Designing a nanobody against holo-[acyl-carrier-protein] synthase

The surface covered by this nanobody, on holo-[acyl-carrier-protein] synthase from a Nitrospirota bacterium, was mostly helical, with contributions from a strand and from loops. It offered a hydrophobic patch of phenylalanines and isoleucines, along with both acidic and basic side chains. All structures and effects on binding described here were computed, and none was measured.

Target sequence: MILGVGVDIVSNQRIEEAVQTFDAFLERIYTKDEIAYCYKRAKPYPSLAARFAAKEAMIKAIPSCEAIPMTEIEVVVEDNGQPSIQPGKTLKEELDKAGATAVHLSISHEKSYSVAYIVIEKTG

Starting nanobody sequence: QVQLVESGGGLVQAGGSLRLSCAASGRISSRRSIGWFRQAPGKEREFVAVVSWGNGITDYAHSVKGRFTISRDNAKNTVYLQMNSLKPEDTAVYYCAVTERMYLIFDADYWGQGTQVTVSS

In silico complex, binder last:
């Protein structure tokens, strides 16, 4: 059973502008590991934008999580290259309350934009 | 739809203070943020300050950090910008804006009409 669905699209340029404009942008939105991963790339902004989109899509998929810090919605890359959500403690508690049994993430990006799509499942 | 009304602008001497208000009509969800932008004659609109409606987290442009303070009053559906130690370069029309994405406020959903702030030397 699908508990929720969320999608978000983010301009790569707007993320670059945010990084340049706000001292705290990176630390307030991303975990240390997400920052490290994105900055191994020649241009980090598509990867940062994709993660921003994933966090926004997660909130759209389960609106009860809208007050949760963005760092609780951590994107990790598995050994096979697939991205997934590693929830922080508070997000995990909210997912458990909702009866969520799986969170699926898909990311795509190109030169100008990044998009993320979240599907949340509930067994039963 | 949210309507935004700015007030509190005016003429002030350098070194003085002003407090701007942005009153919002309608409900603002906790995911939204309200920010201030300014536009001086012949210049592009620039970011000033932003506050998250739900958790009260704030951020500021480097040029105003330490001099300006943004705050919110959820009960009055209002955001304030306290501007201290004003300089002539702070002269601009100040706009209030609402967005779902705190740090991407240039993609704001709603804008106010603006209020003029003039700082004389």
């Amino acid at each position: 059973m699908i508990l929720g669905v969320g999608v978000d699209i983010v301009s790569n340029q707007r993320i670059e502008e945010a990084v340049q404009t706000f001292d705290a942008f990176l630390e307030r939105i991303y975990t240390k590991d997400e920052i490290a991963y994105c900055y191994k790339r020649a241009k980090p902004y598509p990867s940062l934008a994709a993660r921003f989109a994933a966090k926004e899509a997660m909130i759209k998929a389960i609106p009860s999580c809208e007050a949760i810090p963005m760092t609780e919605i951590e994107v990790v890359v598995e050994d096979n290259g697939q991205p997934s959500i590693q929830p922080g403690k508070t997000l995990k508690e909210e997912l458990d309350k909702a009866g969520a049994t799986a969170v699926h993430l898909s990311i795509s990006h190109e030169k100008s934009y990044s998009v993320a799509y979240i599907v949340i499942e509930k067994t039963g | 739809q949210v309507q935004l009304v700015e007030s509190g602008g005016g003429l002030v001497q350098a070194g003085g203070s002003l407090r701007l208000s942005c009153a919002a009509s309608g409900r603002i969800s906790s995911r939204r943020s309200i920010g201030w932008f300014r536009q001086a004659p012949g210049k592009e609109r620039e970011f000033v300050a932003v506050v998250s409606w739900g958790n009260g987290i704030t951020d500021y442009a480097h040029s105003v950090k330490g001099r300006f303070t943004i705050s919110r009053d959820n009960a009055k559906n209002t955001v304030y910008l306290q501007m201290n130690s004003l300089k002539p370069e702070d002269t601009a029309v100040y706009y209030c804006a609402v967005t779902e994405r705190m740090y991407l406020i240039f993609d704001a959903d709603y804008w106010g009409q603006g209020t003029q702030v003039t700082v004389s030397s």

Residues are numbered sequentially along each chain, without an antibody numbering scheme. In the starting model, the nanobody's third binding loop, CDR3, laid Tyr103 against target Phe22, Phe25, Arg28 and Ile29, and Leu104 against target Arg14 and Phe52. Its Arg101 and Asp107 formed salt bridges with target Asp8 and Arg14, respectively. Asp59 of CDR2 paired with target Arg28, while Ser30 and Arg31 of CDR1 reached target Glu66 and Glu56. Framework residues met target Phe22 and Asp23. Each variant was made from the best design so far, called the template, and compared with it.

Variant 1. S33A in CDR1 and A108V in CDR3 were together predicted to improve binding. Neither position touched the target consistently, before or after. Elsewhere, binder Phe106 came to rest on target Arg14, and binder Arg101 lost its hydrogen bond to the backbone of target Ile9. The more hydrophobic side chains may have adjusted how the loops sat, though neither edit could be credited separately. Both entered the template.

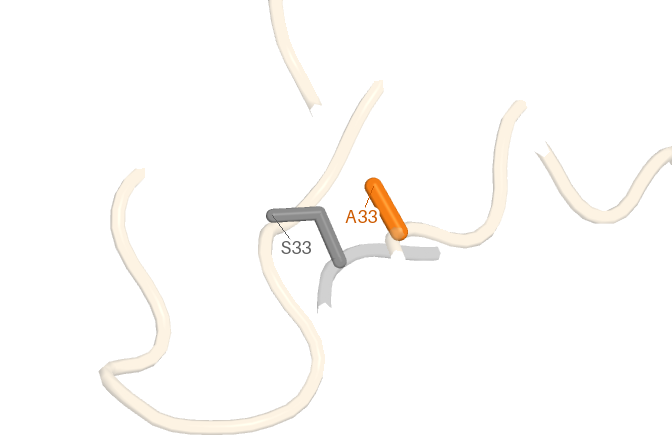
Close-up of S33A, with the old side chain gray and the new one orange; target residues, otherwise blue, are too distant to be drawn. Each close-up shows one of several predicted models, with close polar atoms joined by dashes; the text counts only contacts that most of the models share.

Variant 2. S30G in CDR1 left predicted binding about the same. Serine had formed a hydrogen bond with target Glu66, and glycine made one through its backbone, which may have compensated for the missing hydroxyl. The template kept Ser30.

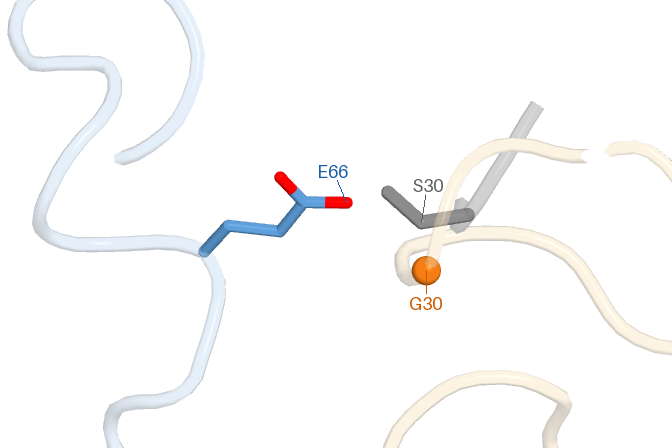
S30G with target Glu66.

Variant 3. The CDR3 pair F106G and D107E was computed to be favorable. Binder Phe106 had lain against target Arg14 and Glu17, which glycine only grazed. Binder Glu107 stayed against Arg14 but lacked the salt bridge that aspartate had made. These losses did not explain the gain; perhaps glycine, which allows unusual backbone angles, let the loop settle more comfortably. Both edits were carried forward.

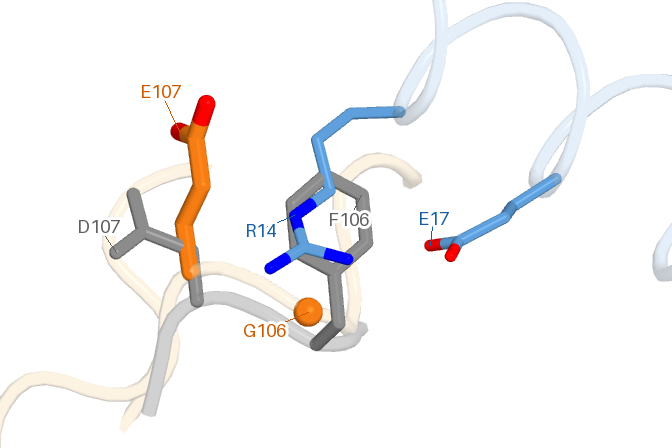
F106G and D107E with target Arg14 and Glu17.

Variant 4. With L104F and E107G in CDR3, the nanobody underperformed in silico. Leucine had fitted against target Arg14 and Phe52, whereas phenylalanine only brushed Arg14 and Phe22, and binder Gly107 kept little of the contact with Arg14. Binder Ile105 shifted from target Phe22 to Ile15, Phe25 and Phe52, while binder Val50 and Tyr103 lost packing against target Phe22 and Arg28, respectively. The rearrangement suggested that the bulky ring, the added flexibility or both had disturbed the loop. Neither edit was kept.

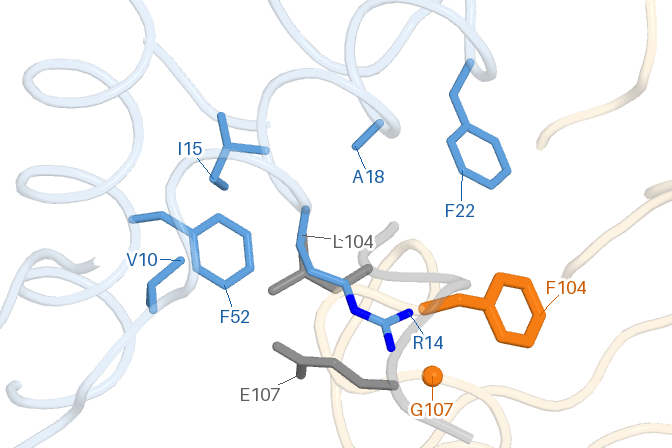
L104F and E107G with target Val10, Arg14, Ile15, Ala18, Phe22 and Phe52.

Variant 5. E100R in CDR3 was expected to give a stronger binder. Glutamate had made no lasting contact, and arginine only skimmed target Ile9, so direct contact explained little. Reversing the charge may have suited the acidic surroundings of target Asp8 and Glu56, since electrostatic attraction does not require side chains to touch. Arg100 joined the template.

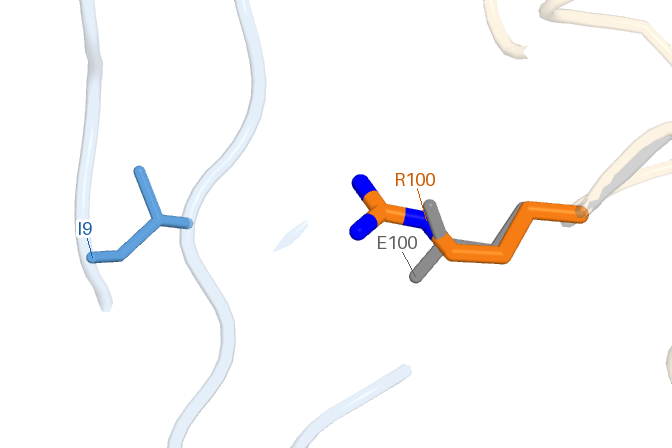
E100R with target Ile9.

Variant 6. S52L in CDR2 was predicted to impair binding. Neither side chain engaged the target steadily, leaving the contacts uninformative. A small polar residue may have supported the loop's own shape better than a bulky hydrophobic one. Serine stayed.

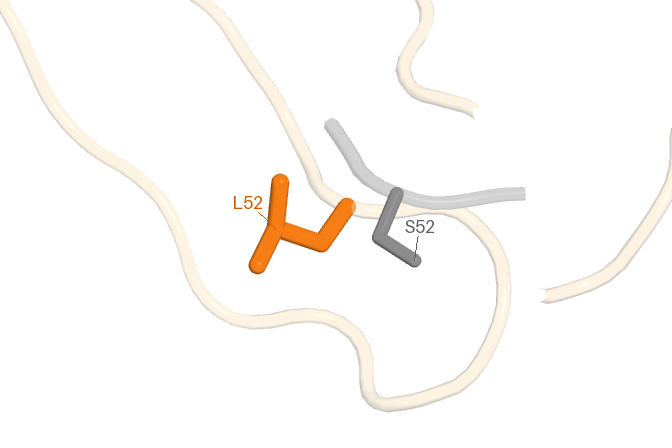
S52L, with no target residue near enough to be drawn.

Variant 7. Combining R100S and L104V in CDR3 was computed to be strongly unfavorable. Serine gave up the arginine's faint contact with target Ile9. In the template, Leu104 touched target Arg14, Ile15 and Phe52; valine, one carbon shorter, no longer reached Ile15. Poorer filling of this hydrophobic site and loss of the positive charge were both plausible causes, and the template was left as it was.

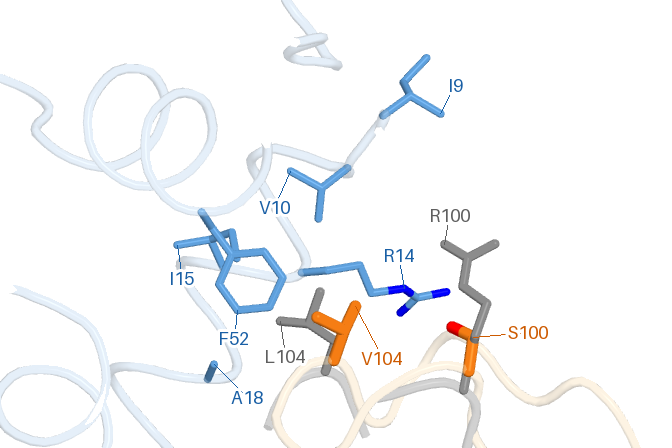
L104V and R100S with target Ile9, Val10, Arg14, Ile15, Ala18 and Phe52.

Variant 8. The variant carrying D59Y in CDR2 and G106S in CDR3 was expected to be a much weaker binder. Binder Asp59 had rested on target Phe22 and formed a salt bridge with Arg28, and the backbone of binder Gly106 had hydrogen-bonded to target Arg14. The variant could not be placed reliably on the target, so its contacts were unknown. Tyrosine lacks the charge for that salt bridge, and serine may have restricted the CDR3 backbone. Both edits were dropped.

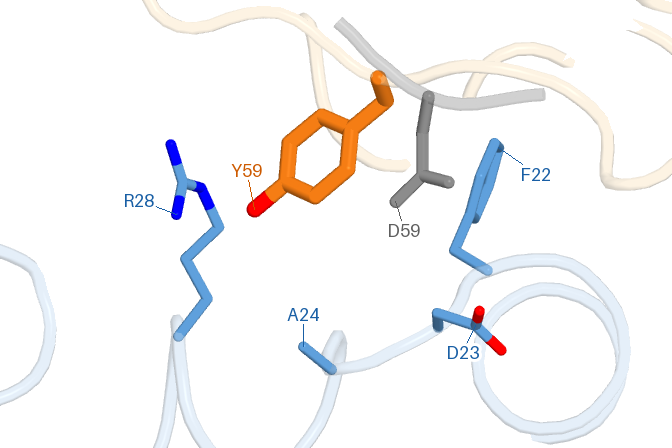
D59Y with target Phe22, Asp23, Ala24 and Arg28.

Variant 9. R31Q in CDR1 with I57N in CDR2 underperformed by a wide margin in silico. In the template, Arg31 lay against target Glu66 and near the similarly charged Lys60, while Ile57 had only marginal contact with target Arg28. Any relief of repulsion from Lys60 was apparently outweighed, but no trustworthy arrangement of the complex emerged to show how. The template retained both original residues.

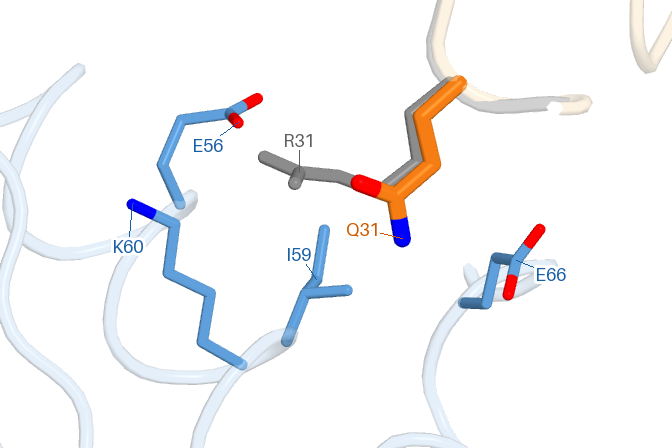
R31Q, with the variant laid onto the template's pose, beside target Glu56, Ile59, Lys60 and Glu66.

Variant 10. T58P in CDR2 and G106Q in CDR3 were computed to be roughly neutral together. Threonine had scarcely reached target Arg28, whereas the proline backbone formed a hydrogen bond with it. Glutamine leaned on target Arg14 in place of glycine's backbone hydrogen bond. The gains and losses may have cancelled, or each may have mattered little. The template did not change.

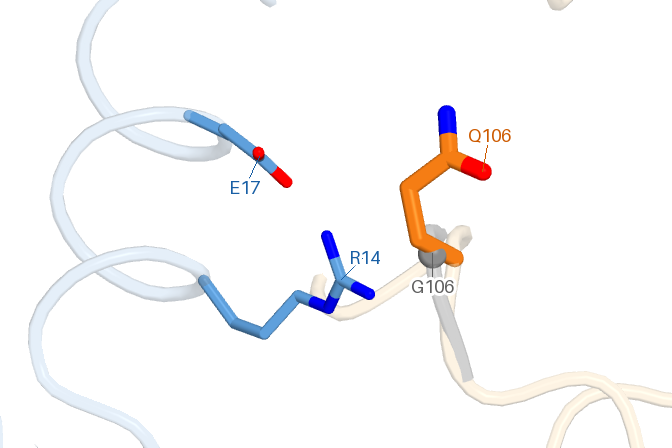
G106Q with target Arg14 and Glu17.

Variant 11. The T99I variant, edited near the start of CDR3, outperformed the template in silico. Neither residue had a persistent target contact, and the only contact change was that binder Glu107 ceased to rest on target Arg14. The benefit was therefore probably indirect: isoleucine keeps threonine's branched shape but is more hydrophobic, and may have supported the base of the loop. The edit was adopted.

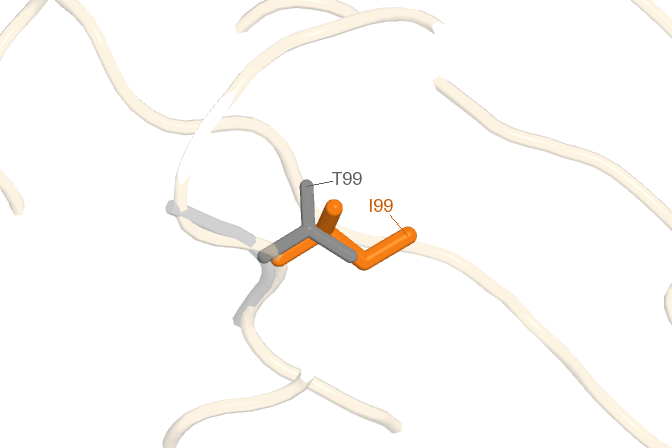
T99I, with no target residue close enough to appear.

Variant 12. S30I in CDR1 and L104Y in CDR3 were predicted to impair binding severely. Isoleucine touched target Glu66 but lost serine's hydrogen bond to it. Tyrosine kept contact with target Arg14 but left Ile15 and Phe52, instead meeting Val10 and hydrogen-bonding to the backbone of Ser11. Binder Thr58 also gained a backbone hydrogen bond to target Arg28. The new polar contacts apparently did not repay what was lost, and neither edit was retained.

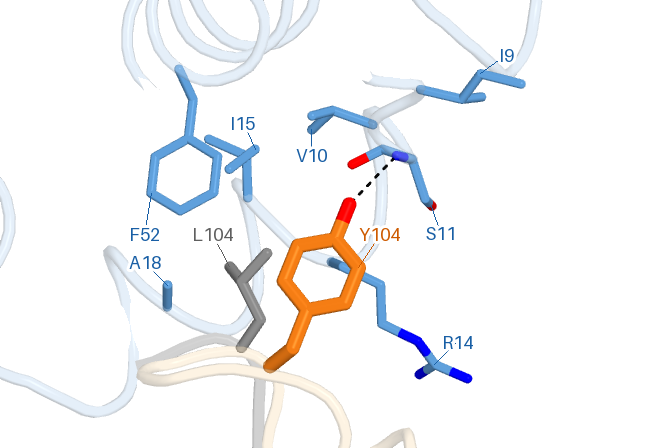
L104Y with target Ile9, Val10, Ser11, Arg14, Ile15, Ala18 and Phe52.

Variant 13. D59W in CDR2 was computed to be highly unfavorable. Tryptophan spread across target Phe22, Phe25 and Arg28, but could not reproduce aspartate's salt bridge with Arg28. Binder Val50 and Tyr103 both lost contact with target Phe22, and binder Tyr103 gained packing on target Phe52 as binder Arg101 lost it. The large ring seemed to sacrifice a charge pair while displacing its neighbors. Asp59 remained.

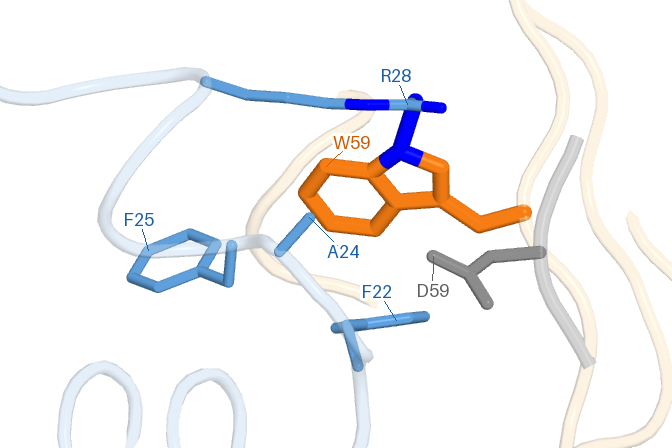
D59W with target Phe22, Ala24, Phe25 and Arg28.

Variant 14. S52T in CDR2 plus I105L in CDR3 was expected to yield a weaker binder. Binder position 52 still had no stable target contact, and leucine lay on target Phe22 as isoleucine had. However, the salt bridge between binder Asp59 and target Arg28 disappeared, suggesting that even conservative edits could unsettle an interaction elsewhere. The pair was set aside.

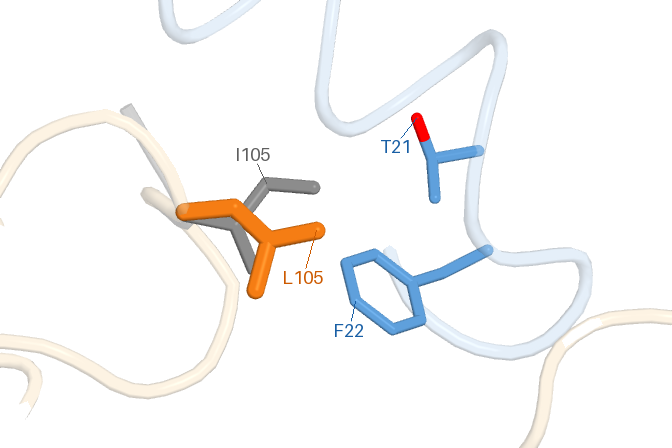
I105L with target Thr21 and Phe22.

Variant 15. With S30K in CDR1 and R101Q in CDR3, the design underperformed in silico. Lysine, despite its complementary charge, hardly met target Glu66, to which serine had hydrogen-bonded. Binder Arg101 had formed a salt bridge with target Asp8, bonded to the Ile9 backbone and lain against Phe52 and Glu56; glutamine kept only the Phe52 contact. Binder Tyr103 and Leu104 also lost packing on target Arg28 and Ile15, respectively. The missing polar interactions at either edited site could have accounted for the decline, and the template stood.

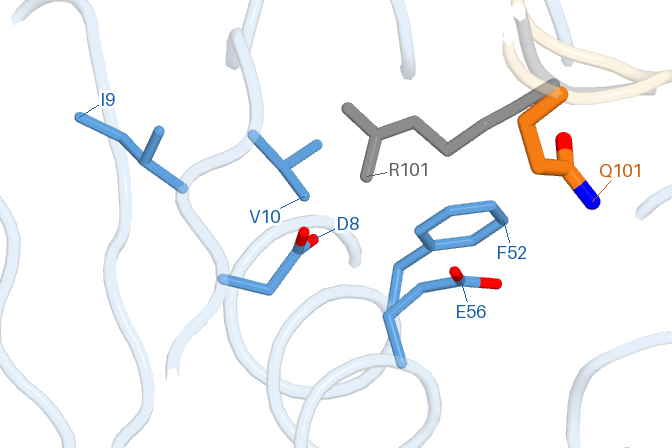
R101Q with target Asp8, Ile9, Val10, Phe52 and Glu56.

Variant 16. D59F in CDR2 was predicted to impair binding greatly. Phenylalanine preserved the contact with target Phe22 but lost the salt bridge with Arg28, and a new hydrogen bond from binder Arg31 to the backbone of target Glu66 did not compensate. As with tryptophan and tyrosine, the likely problem was an uncharged, bulky ring replacing a small acid. The edit was discarded.

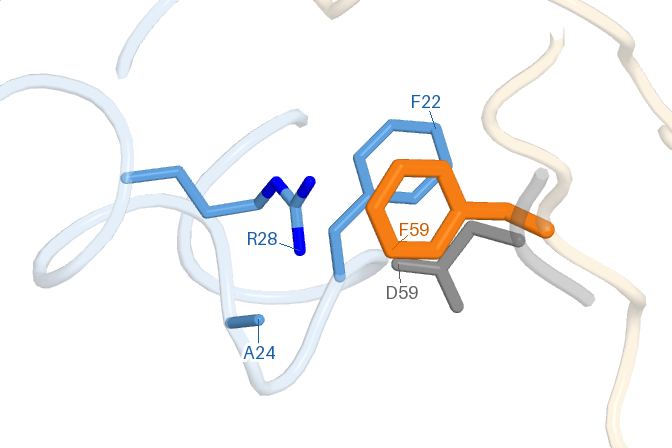
D59F with target Phe22, Ala24 and Arg28.

Variant 17. I57V in CDR2 and Y103V in CDR3 were together computed to be very unfavorable. Binder Ile57 had only grazed target Arg28, but Tyr103 had nestled among target Phe22, Phe25, Arg28 and Ile29 and hydrogen-bonded to Arg28. The variant's placement was too uncertain to assign contacts. Valine has neither tyrosine's reach nor its hydroxyl, making Y103V the likelier cause, although it was not tested alone. Neither edit was carried forward.

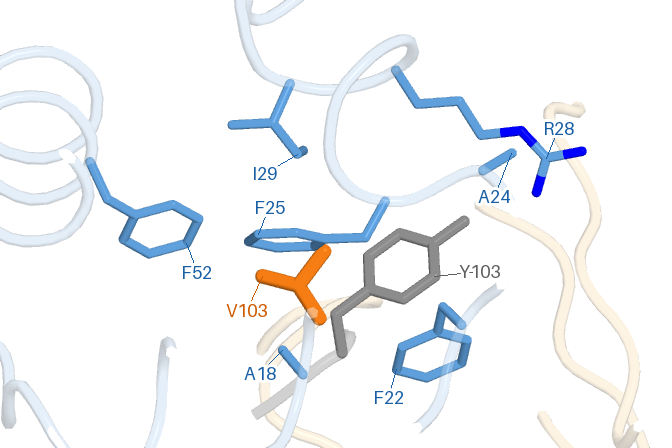
Y103V with target Ala18, Phe22, Ala24, Phe25, Arg28, Ile29 and Phe52.

The best design overall was variant 11, which carried S33A, T99I, E100R, F106G, D107E and A108V. It was expected to be a much stronger binder than the starting nanobody, and its interface was modelled with confidence.

Final nanobody sequence: QVQLVESGGGLVQAGGSLRLSCAASGRISSRRAIGWFRQAPGKEREFVAVVSWGNGITDYAHSVKGRFTISRDNAKNTVYLQMNSLKPEDTAVYYCAVIRRMYLIGEVDYWGQGTQVTVSS

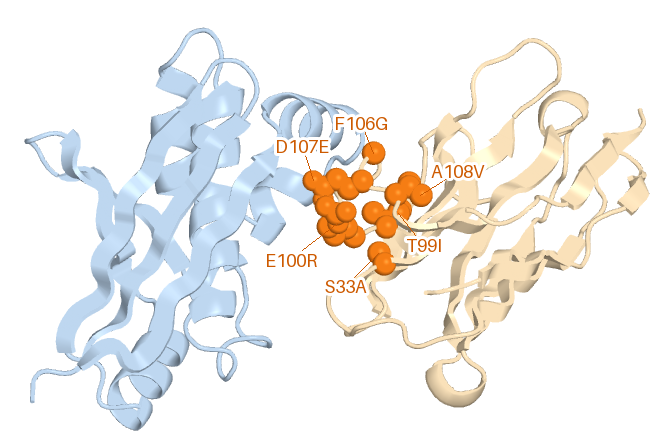
The whole final complex, with the target pale blue, the nanobody pale orange and the side chains that differ from the start as orange spheres.

The predictions favored a binder that covered the target's hydrophobic patch while pairing with nearby charges. In CDR3, this meant an aromatic, hydrogen-bonding Tyr103 against target Phe22, Phe25, Arg28 and Ile29, a medium-sized aliphatic Leu104 reaching target Ile15 and Phe52, and a positive Arg101 facing target Asp8. These preferences rested on paired edits. Single edits more directly supported a small acid at binder position 59, opposite target Arg28. Binder Phe47, Val50 and Ile105 added hydrophobic cover on target Phe22, binder Ser30 and Arg31 engaged target Glu66 and Glu56, and the backbone of binder Gly106 bonded to target Arg14.

The predicted gains came from leaving the central side chains intact and editing around them: more hydrophobic residues at binder positions 33, 99 and 108, arginine at 100, and glycine at 106 together with glutamate at 107. Only the edits at 99 and 100 were isolated. The predictions disfavored aromatic rings at 59 and every variant that enlarged Ser52, shortened Leu104 or made it aromatic, neutralized Arg31 or Arg101, or removed the ring of Tyr103.